The target is the head decoration protein from Cereibacter.

Target sequence: MAPLIKPPSLGDLVKYELEPNFTRETVTLRAGTAYPLGAVLGLVATGPDAGRFAFAADEAETGETAAAAVLLEPVDATEGERRGTVLRRGPAILSRAELVFDPSLGDESQRAGRIAELTDLGLVVRETA

Starting minibinder: GYDYDYDRDYYDRFEEYDRDFMDEMHKEFKKYVKRFKKRGVTKEEYEEYIEKLLEKLAEEFGLSEEEARAWKRWALEYLERNR

Predicted complex (target, then binder):
Amino acid sequence: MAPLIKPPSLGDLVKYELEPNFTRETVTLRAGTAYPLGAVLGLVATGPDAGRFAFAADEAETGETAAAAVLLEPVDATEGERRGTVLRRGPAILSRAELVFDPSLGDESQRAGRIAELTDLGLVVRETA
Amino acid sequence: GYDYDYDRDYYDRFEEYDRDFMDEMHKEFKKYVKRFKKRGVTKEEYEEYIEKLLEKLAEEFGLSEEEARAWKRWALEYLERNR
Repeated sequence: MAPLIKPPSLGDLVKYELEPNFTRETVTLRAGTAYPLGAVLGLVATGPDAGRFAFAADEAETGETAAAAVLLEPVDATEGERRGTVLRRGPAILSRAELVFDPSLGDESQRAGRIAELTDLGLVVRETA
Repeated sequence: GYDYDYDRDYYDRFEEYDRDFMDEMHKEFKKYVKRFKKRGVTKEEYEEYIEKLLEKLAEEFGLSEEEARAWKRWALEYLERNR
């Protein structure tokens, strides 16, 4: 059976984290989507949802194109905005396999670009075997 | 699936389960932070300790220079916020 029988866990995603009290924040996720654990999020910069987080997307007029956080718990915001815990910065090590990208990031170079942005936040992404 | 190569299992196990080493380093980090807050070490001694700690962690995890610099930047930011 595919991995869908075994739900992803925080321990599968976060391989190392220096200090959760520093690296984690609670944020508000923009309504309209169910966000899985490991979602790569960007910060909405303009519009009525400014200050919320949503999937980091290829192009978004509201500004959430750069990776700014990684979601640490599943959050179902389909019916309204919801709070969720994210990694906002490192030092931390994340499993590449457990990251979930917006569908607009369709090729690997787009995803690699977001991973480079996570690296600048100190969120180092590693391949696992 | 089980990998046919014990060397792959060895690497997966170390990357995934070298948490005992990381937990010990984290415990030492917490002790040093406490001593710093009690003024048992200077800011310069504390920064030197953090740099050495991060060098050890960077080697353990095989971080690039760029990755290690980002870690140092954010670890020092943590210290500034938690003085």

None of these binders has been made or assayed, so every structure and outcome here is computed rather than measured.

Trial 1 swaps W71→V and Y78→E, and underperforms the starting design in silico by a wide margin. In the binder's third helix, W71 lies against the target's Y16, P91, A92, I93, G122 and V124, while Y78 meets the target's E19 and F22. The variant has no reliable pose, perhaps because removing both rings strips away too much nonpolar surface.

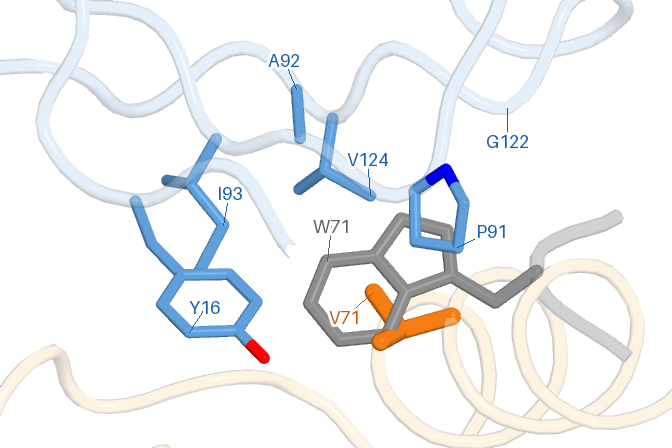
W71→V by the target's Y16, P91, I93 and V124, with the old side chain gray, the new one orange and target residues blue. These views use one predicted model apiece and draw its polar contacts as dashes; some don't hold up in repeat predictions, and the text doesn't count them.

Trial 2 combines F29→N, E77→M and Y78→W, and runs about level with the start in silico. N29, in the first helix, gives up most of phenylalanine's contact with the target's L18, but W78 now reaches that leucine. M77 rests on the target's F22, as glutamate did. The pose moves and the binder's K30 loses its salt bridge to the target's E19, so gains and losses may cancel.

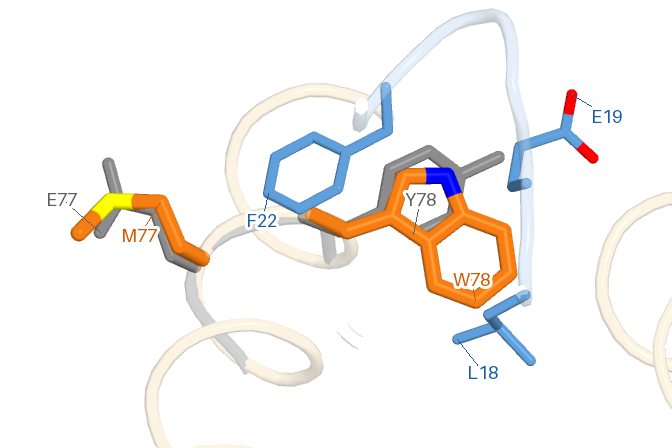
Y78→W and E77→M near the target's L18, E19 and F22.

Trial 3, H26→G with W74→V, outperforms the start in silico. Glycine gives up a hydrogen bond from the first helix to the backbone of the target's L18. Valine, in the third helix, stays against the target's R89 and L121 but drops tryptophan's contact with F22 and hydrogen bonds to the D120 and L121 backbone. Smaller residues may let the helices settle better, since the binder's F29 now reaches the target's F22 and its Y78 reaches R89. Both swaps carry forward in the best design so far.

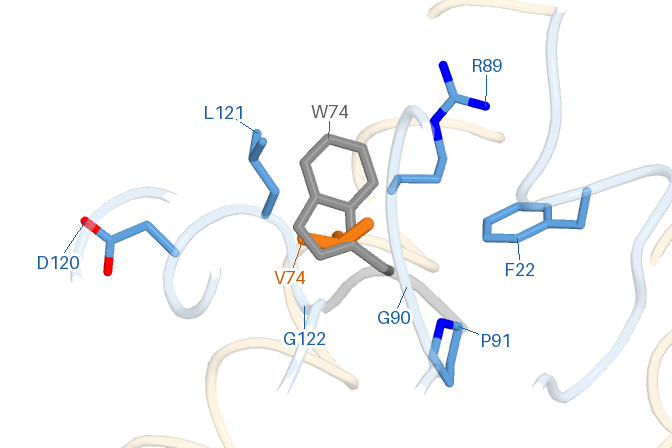
W74→V beside the target's F22, R89, D120 and L121.

Trial 4 makes M25→K, L63→G and Y78→H, and underperforms the best design so far in silico. K25 only grazes the target's L18, as methionine did, and H78 keeps the contacts with the target's F22 and R89. The clearest loss is in the loop before the third helix, where glycine cannot replace leucine against the target's V124 and may add unwanted flexibility.

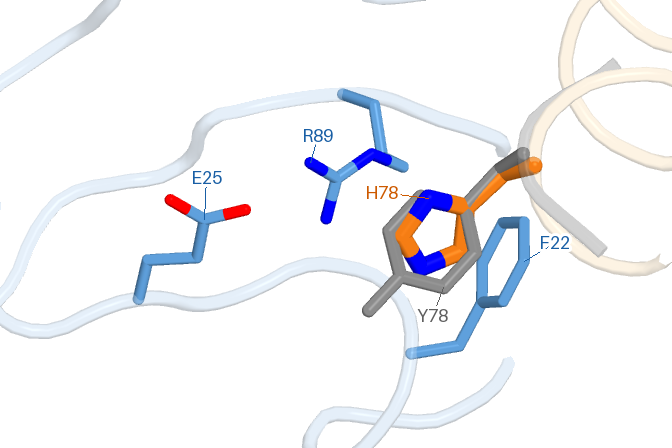
Y78→H near the target's F22 and R89.

Trial 5 brings M22→R, G26→W and L57→Q, a set that underperforms heavily in silico. Methionine in the first helix and leucine in the second both lay against the target's Y16, which their polar replacements merely brush. W26 presses on the target's E19 and may crowd the interface: the pose changes, and the binder's F29 and K30 lose the target's L18 and E19, respectively.

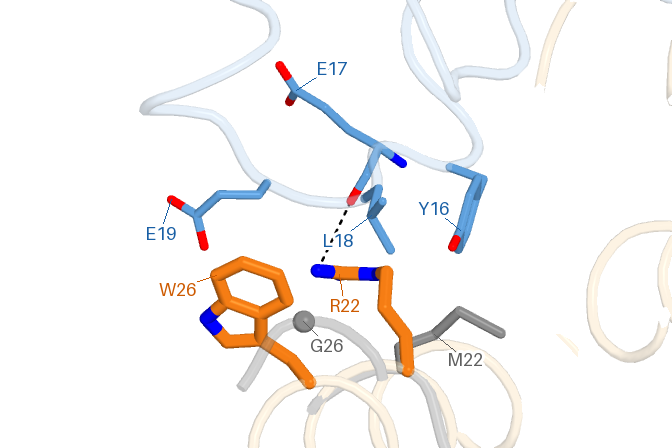
G26→W and M22→R along the target's Y16, E17, L18 and E19.

With M25→L, E67→R and Y78→R, trial 6 also underperforms badly in silico. No dependable pose emerges, so only the old contacts offer clues. The binder's E67 formed a salt bridge with the target's R126, and its Y78 lay against the target's R89. Arginines at these positions would face like charges and could be repelled.

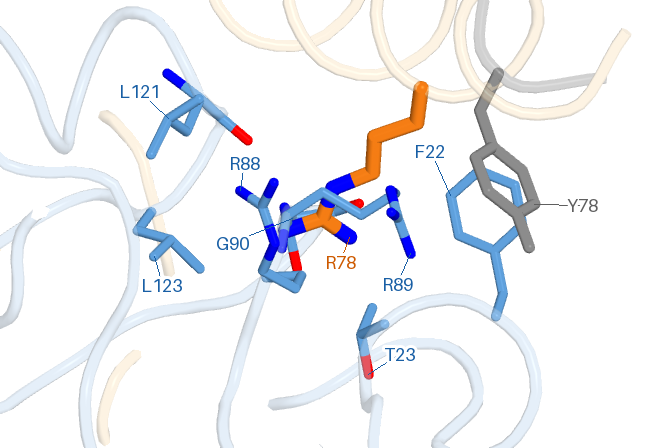
Y78→R, with the variant laid onto the earlier pose, near the target's F22, R88 and R89.

Trial 7 pairs L63→F with Y78→F and underperforms by a large margin in silico. F63 adds the target's I93 to the existing V124 contact, while F78 trades the target's R89 for E19. The binder repositions, its F29 leaving the target's F22 and its K30 leaving E19. Conservative-looking swaps may thus cost contacts elsewhere.

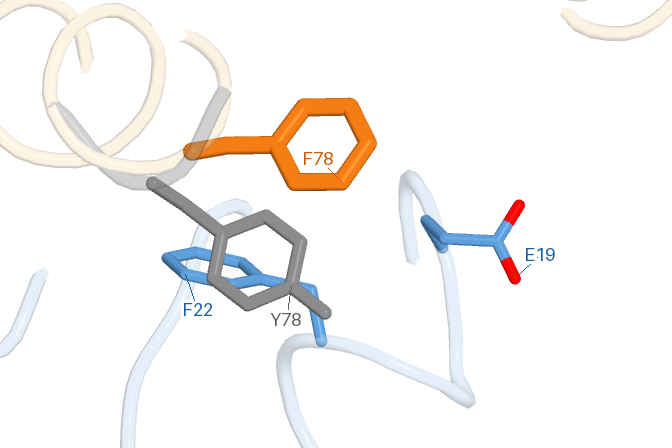
Y78→F by the target's E19 and F22, with the old binder laid onto the new pose.

In trial 8, K30→R, L54→V and A75→R together underperform in silico. Arginine keeps lysine's charge, yet in the altered pose it loses the salt bridge to the target's E19. V54, in the second helix, drops faint contacts with the target's L18 and P91. R75 hardly touches the target's F22, so it adds charge for little apparent return.

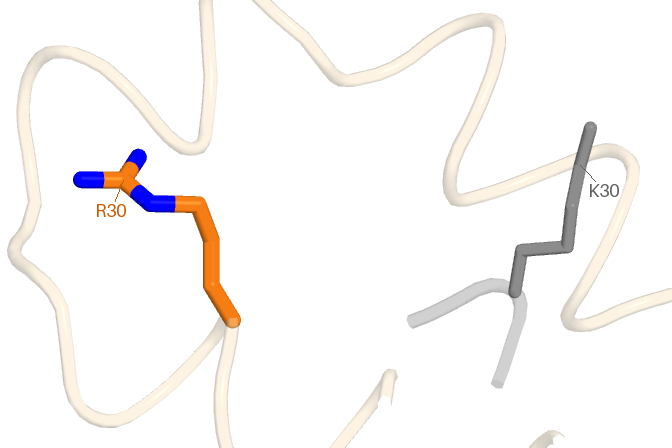
K30→R, with the old binder laid onto the new pose and no target residue near enough to draw.

Trial 9 tests K30→Y and A70→R, and the pair underperforms in silico. Tyrosine lies against the target's E19 and N21 but cannot supply lysine's salt bridge. R70, in the third helix, makes a new one with the target's D120, which alanine only skimmed. Exchanging one charge pair for another apparently does not pay here.

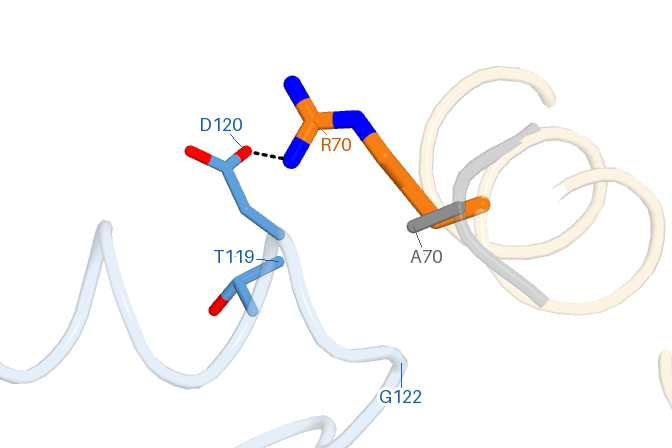
A70→R beside the target's T119, D120 and G122.

Trial 10, E67→Q with W71→Y, sharply underperforms in silico. Glutamine removes the charge that paired with the target's R126. Tyrosine is smaller than the tryptophan that spanned the target's Y16, P91 and V124 and hydrogen-bonded to the G122 backbone. The variant's placement is too uncertain to show which loss matters more.

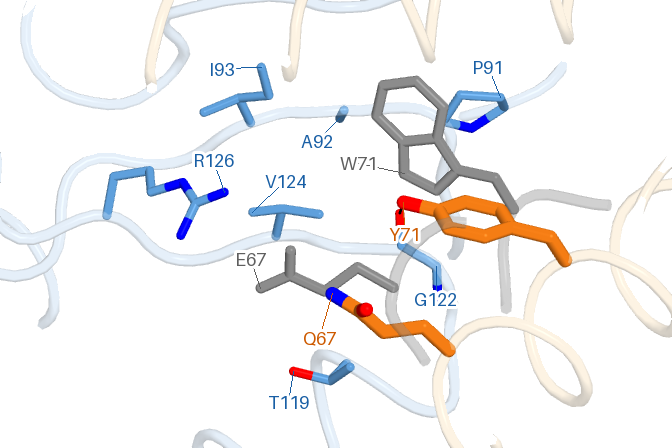
W71→Y and E67→Q near the target's P91, I93, G122, V124 and R126.

Trial 11 makes L54→F and the reversal V74→W, and underperforms the best design so far in silico. F54 firms up a faint contact with the target's P91. W74 recovers the target's F22 and the hydrogen bonds to the D120 and L121 backbone, while the binder's Y78 loses the target's R89. The added bulk may fit poorly, though the contacts do not clearly explain the decline.

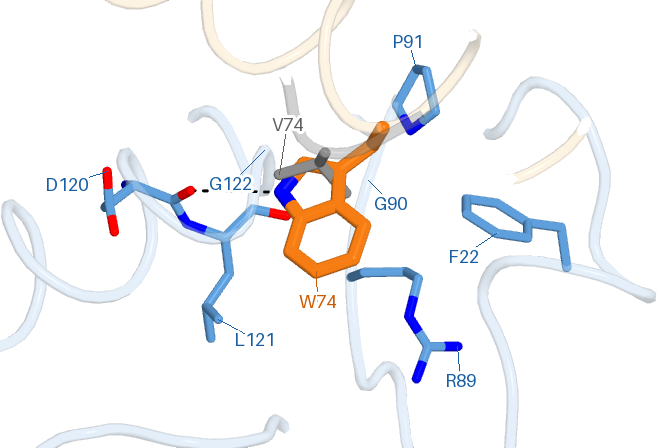
V74→W by the target's F22, R89, D120 and L121.

L57→E and Y78→F make up trial 12, which underperforms in silico. E57 still meets the target's Y16, but puts a charge where a nonpolar side chain sat. F78 leaves the target's R89 for L18 and E19. As with the earlier F78 variant, the pose shifts and the binder's F29 loses the target's F22, hinting that tyrosine's hydroxyl matters.

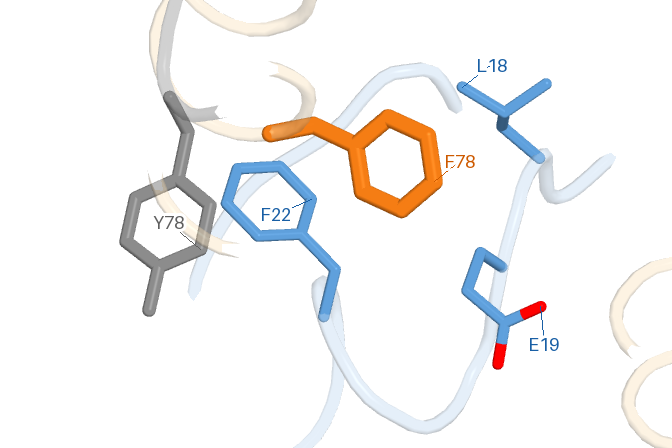
Y78→F near the target's L18, E19 and F22, with the old binder laid onto the new pose.

Trial 13 introduces R13→Y, M22→A and A75→I, and outperforms the best design so far in silico. In the loop ahead of the first helix, arginine had no stable partner, whereas Y13 rests on the target's E127. In the new pose, the binder's D12 and F14 form backbone hydrogen bonds with the E127 backbone, much as paired strands do. A22 still touches the target's Y16, and I75 fills out against the target's F22 and P91. These gains seem to outweigh losing the binder's K30 salt bridge and L63 contact. All three swaps carry forward, with none credited alone.

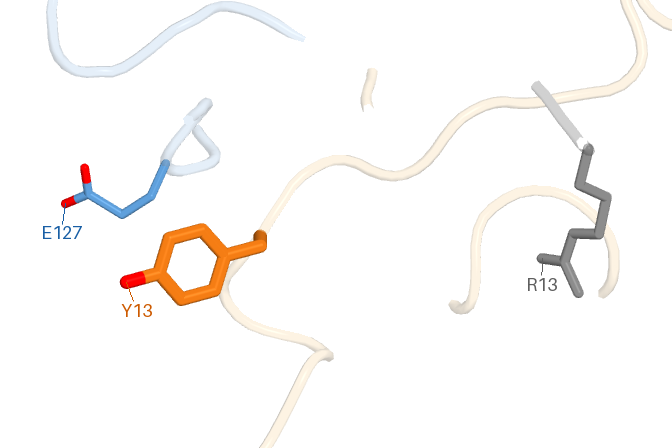
R13→Y beside the target's E127, with the old binder laid onto the new pose.

Trial 14, M25→Q with W71→I, roughly matches this new best design in silico. Q25 remains peripheral. Isoleucine keeps only the target's P91 and G122 from tryptophan's broad footprint, and the binder's D12 and Y13 leave the target's E127. The shifted pose may compensate by restoring the K30 salt bridge and bringing the binder's L53 and L57 onto the target's L18 and Y16. Tryptophan at 71 is therefore replaceable in this setting.

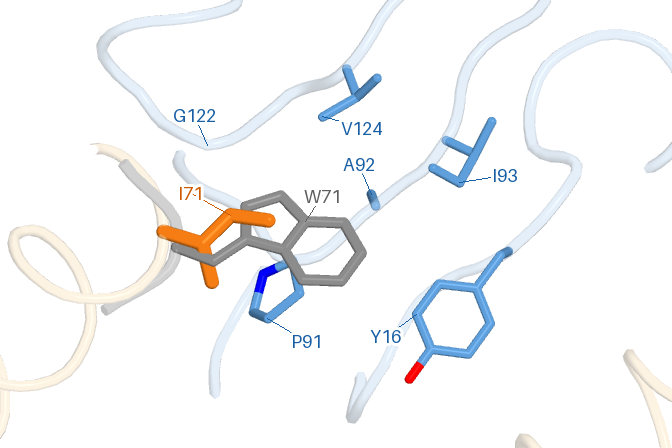
W71→I among the target's Y16, P91, I93, G122 and V124.

Trial 15 swaps F14→L, D18→N and K30→H, and underperforms in silico. The binder's F14 lay against the target's K15, I93 and R126, but leucine finds no lasting contact, and the loop's backbone pairing with the target's E127 disappears. N18 just brushes the target's K15, and H30 hydrogen-bonds to its E19. The ring at 14 probably helps seat the loop.

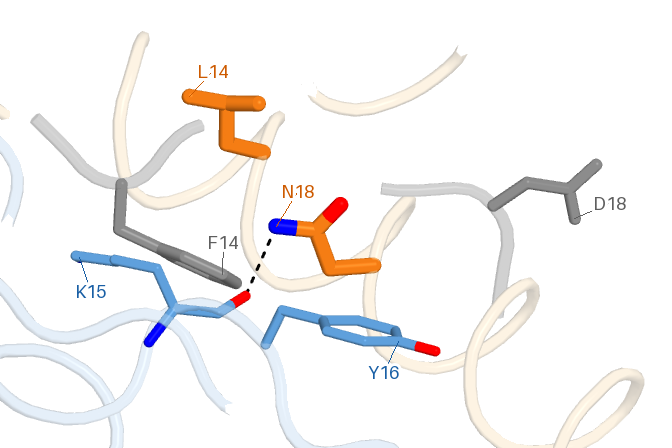
F14→L and D18→N near the target's K15 and Y16, with the old binder laid onto the new pose.

In trial 16, D18→N, F61→L and I75→Y underperform severely in silico. N18 contributes little. L61, in the second helix, retains the target's Y16 and I93, and the larger Y75 adds the target's L18. Yet the binder moves, its D12 and Y13 leaving the target's E127 and its F14 leaving R126. Disturbing that loop is a plausible cost.

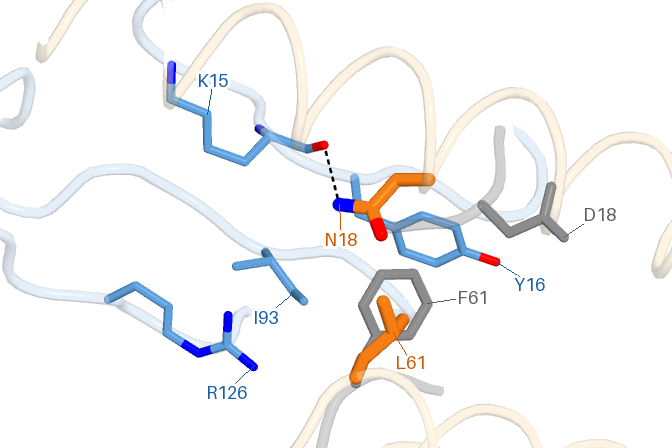
F61→L and D18→N by the target's K15, Y16, I93 and R126.

Trial 17 combines F61→P, V74→E and I75→P, and greatly underperforms in silico. P61 loses the target's Y16 and I93. E74 keeps the target's L121 but not F22 or R89, and P75 retains isoleucine's contacts. Both prolines fall in helices, which they are likely to distort, and the loop's D12 and Y13 again let go of the target's E127.

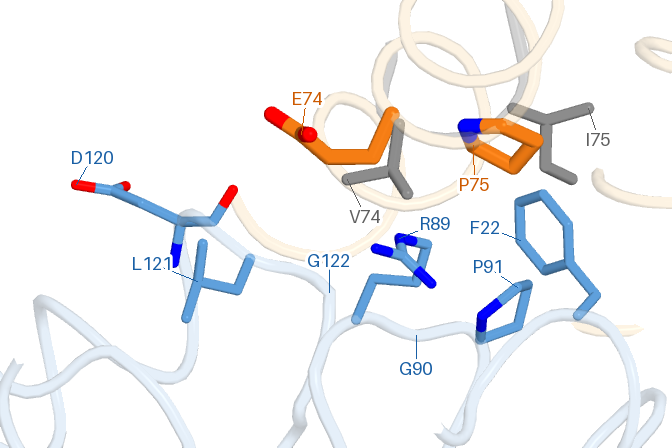
V74→E and I75→P near the target's F22, R89, P91 and L121.

Trial 18 makes G26→A, K30→R and V74→T, and underperforms in silico. A26 barely reaches the target's L18, and this time R30 does form a salt bridge with the target's E19. Threonine resembles valine in shape but only skims the target's F22, R89 and L121, suggesting that a hydroxyl suits this largely nonpolar spot poorly.

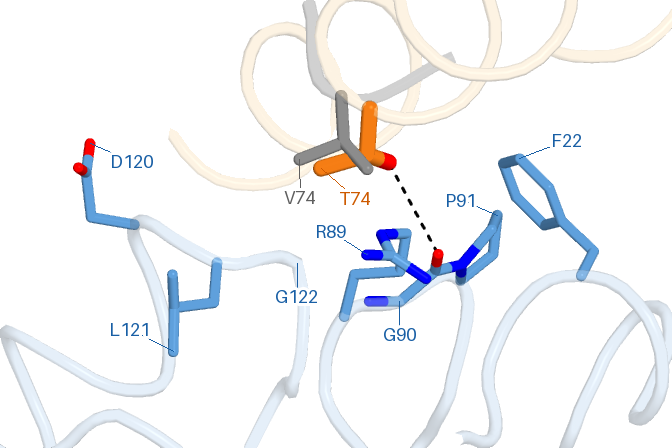
V74→T beside the target's F22, R89 and L121.

Trial 19, K30→H with L57→E, underperforms the best design so far in silico. H30 hydrogen-bonds to the target's E19 and E57 to its Y16. However, the pose shifts, pulling the binder's D12 and Y13 off the target's E127 and its F14 off I93. The new polar contacts apparently fail to make up for that.

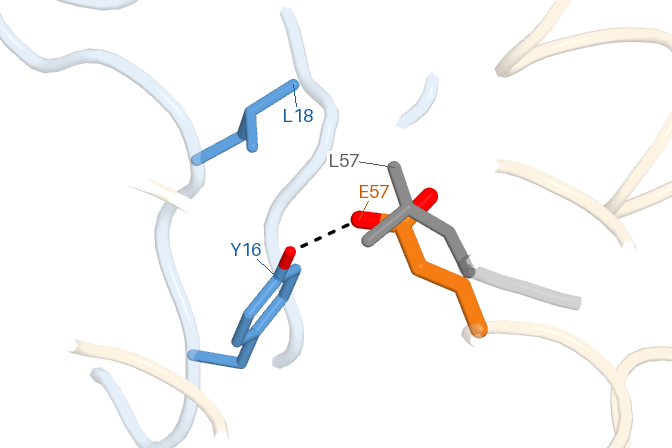
L57→E by the target's Y16 and L18.

The best design overall comes from trial 13 and carries R13→Y, M22→A, H26→G, W74→V and A75→I. It far outperforms the start in silico, with a confidently predicted interface.

Final sequence: GYDYDYDRDYYDYFEEYDRDFADEMGKEFKKYVKRFKKRGVTKEEYEEYIEKLLEKLAEEFGLSEEEARAWKRVILEYLERNR

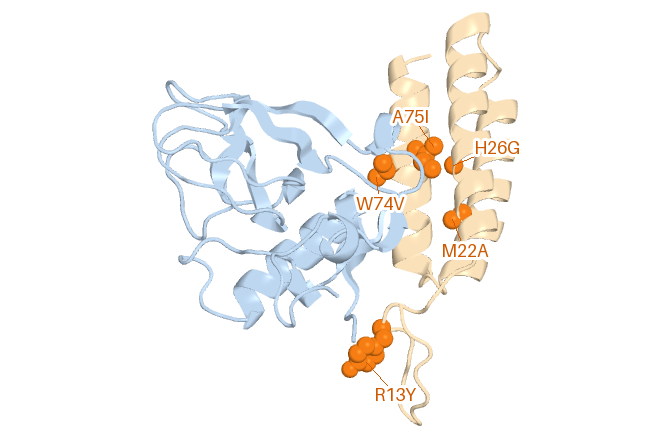
The whole final complex, with the target pale blue, the binder pale orange and side chains that differ from the start as orange spheres.

The predictions favor a binder that covers the target's Y16, P91, I93 and V124 with nonpolar side chains, here F61 and W71, although isoleucine at 71 holds level in a shifted pose. Around the target's L18, F22, R89 and L121, they favor the binder's F29, compact nonpolar residues at 74 and 75, and tyrosine at 78, with small residues at 22 and 26 in the first helix. Aromatic Y13 and F14 accompany backbone pairing with the target's E127. For charges, they favor the binder's E67 opposite the target's R126 and K30 near E19, with R73 hydrogen-bonding to the target's D120 backbone.

Because swaps were always made in groups, these preferences are inferences. The predictions disfavor arginines facing the target's arginines, prolines in the helices, bulk at binder positions 26 and 74, and polar replacements at 57 and 74. An added hydrogen bond or salt bridge does not by itself promise stronger predicted binding, especially when the binder moves and gives up contacts elsewhere.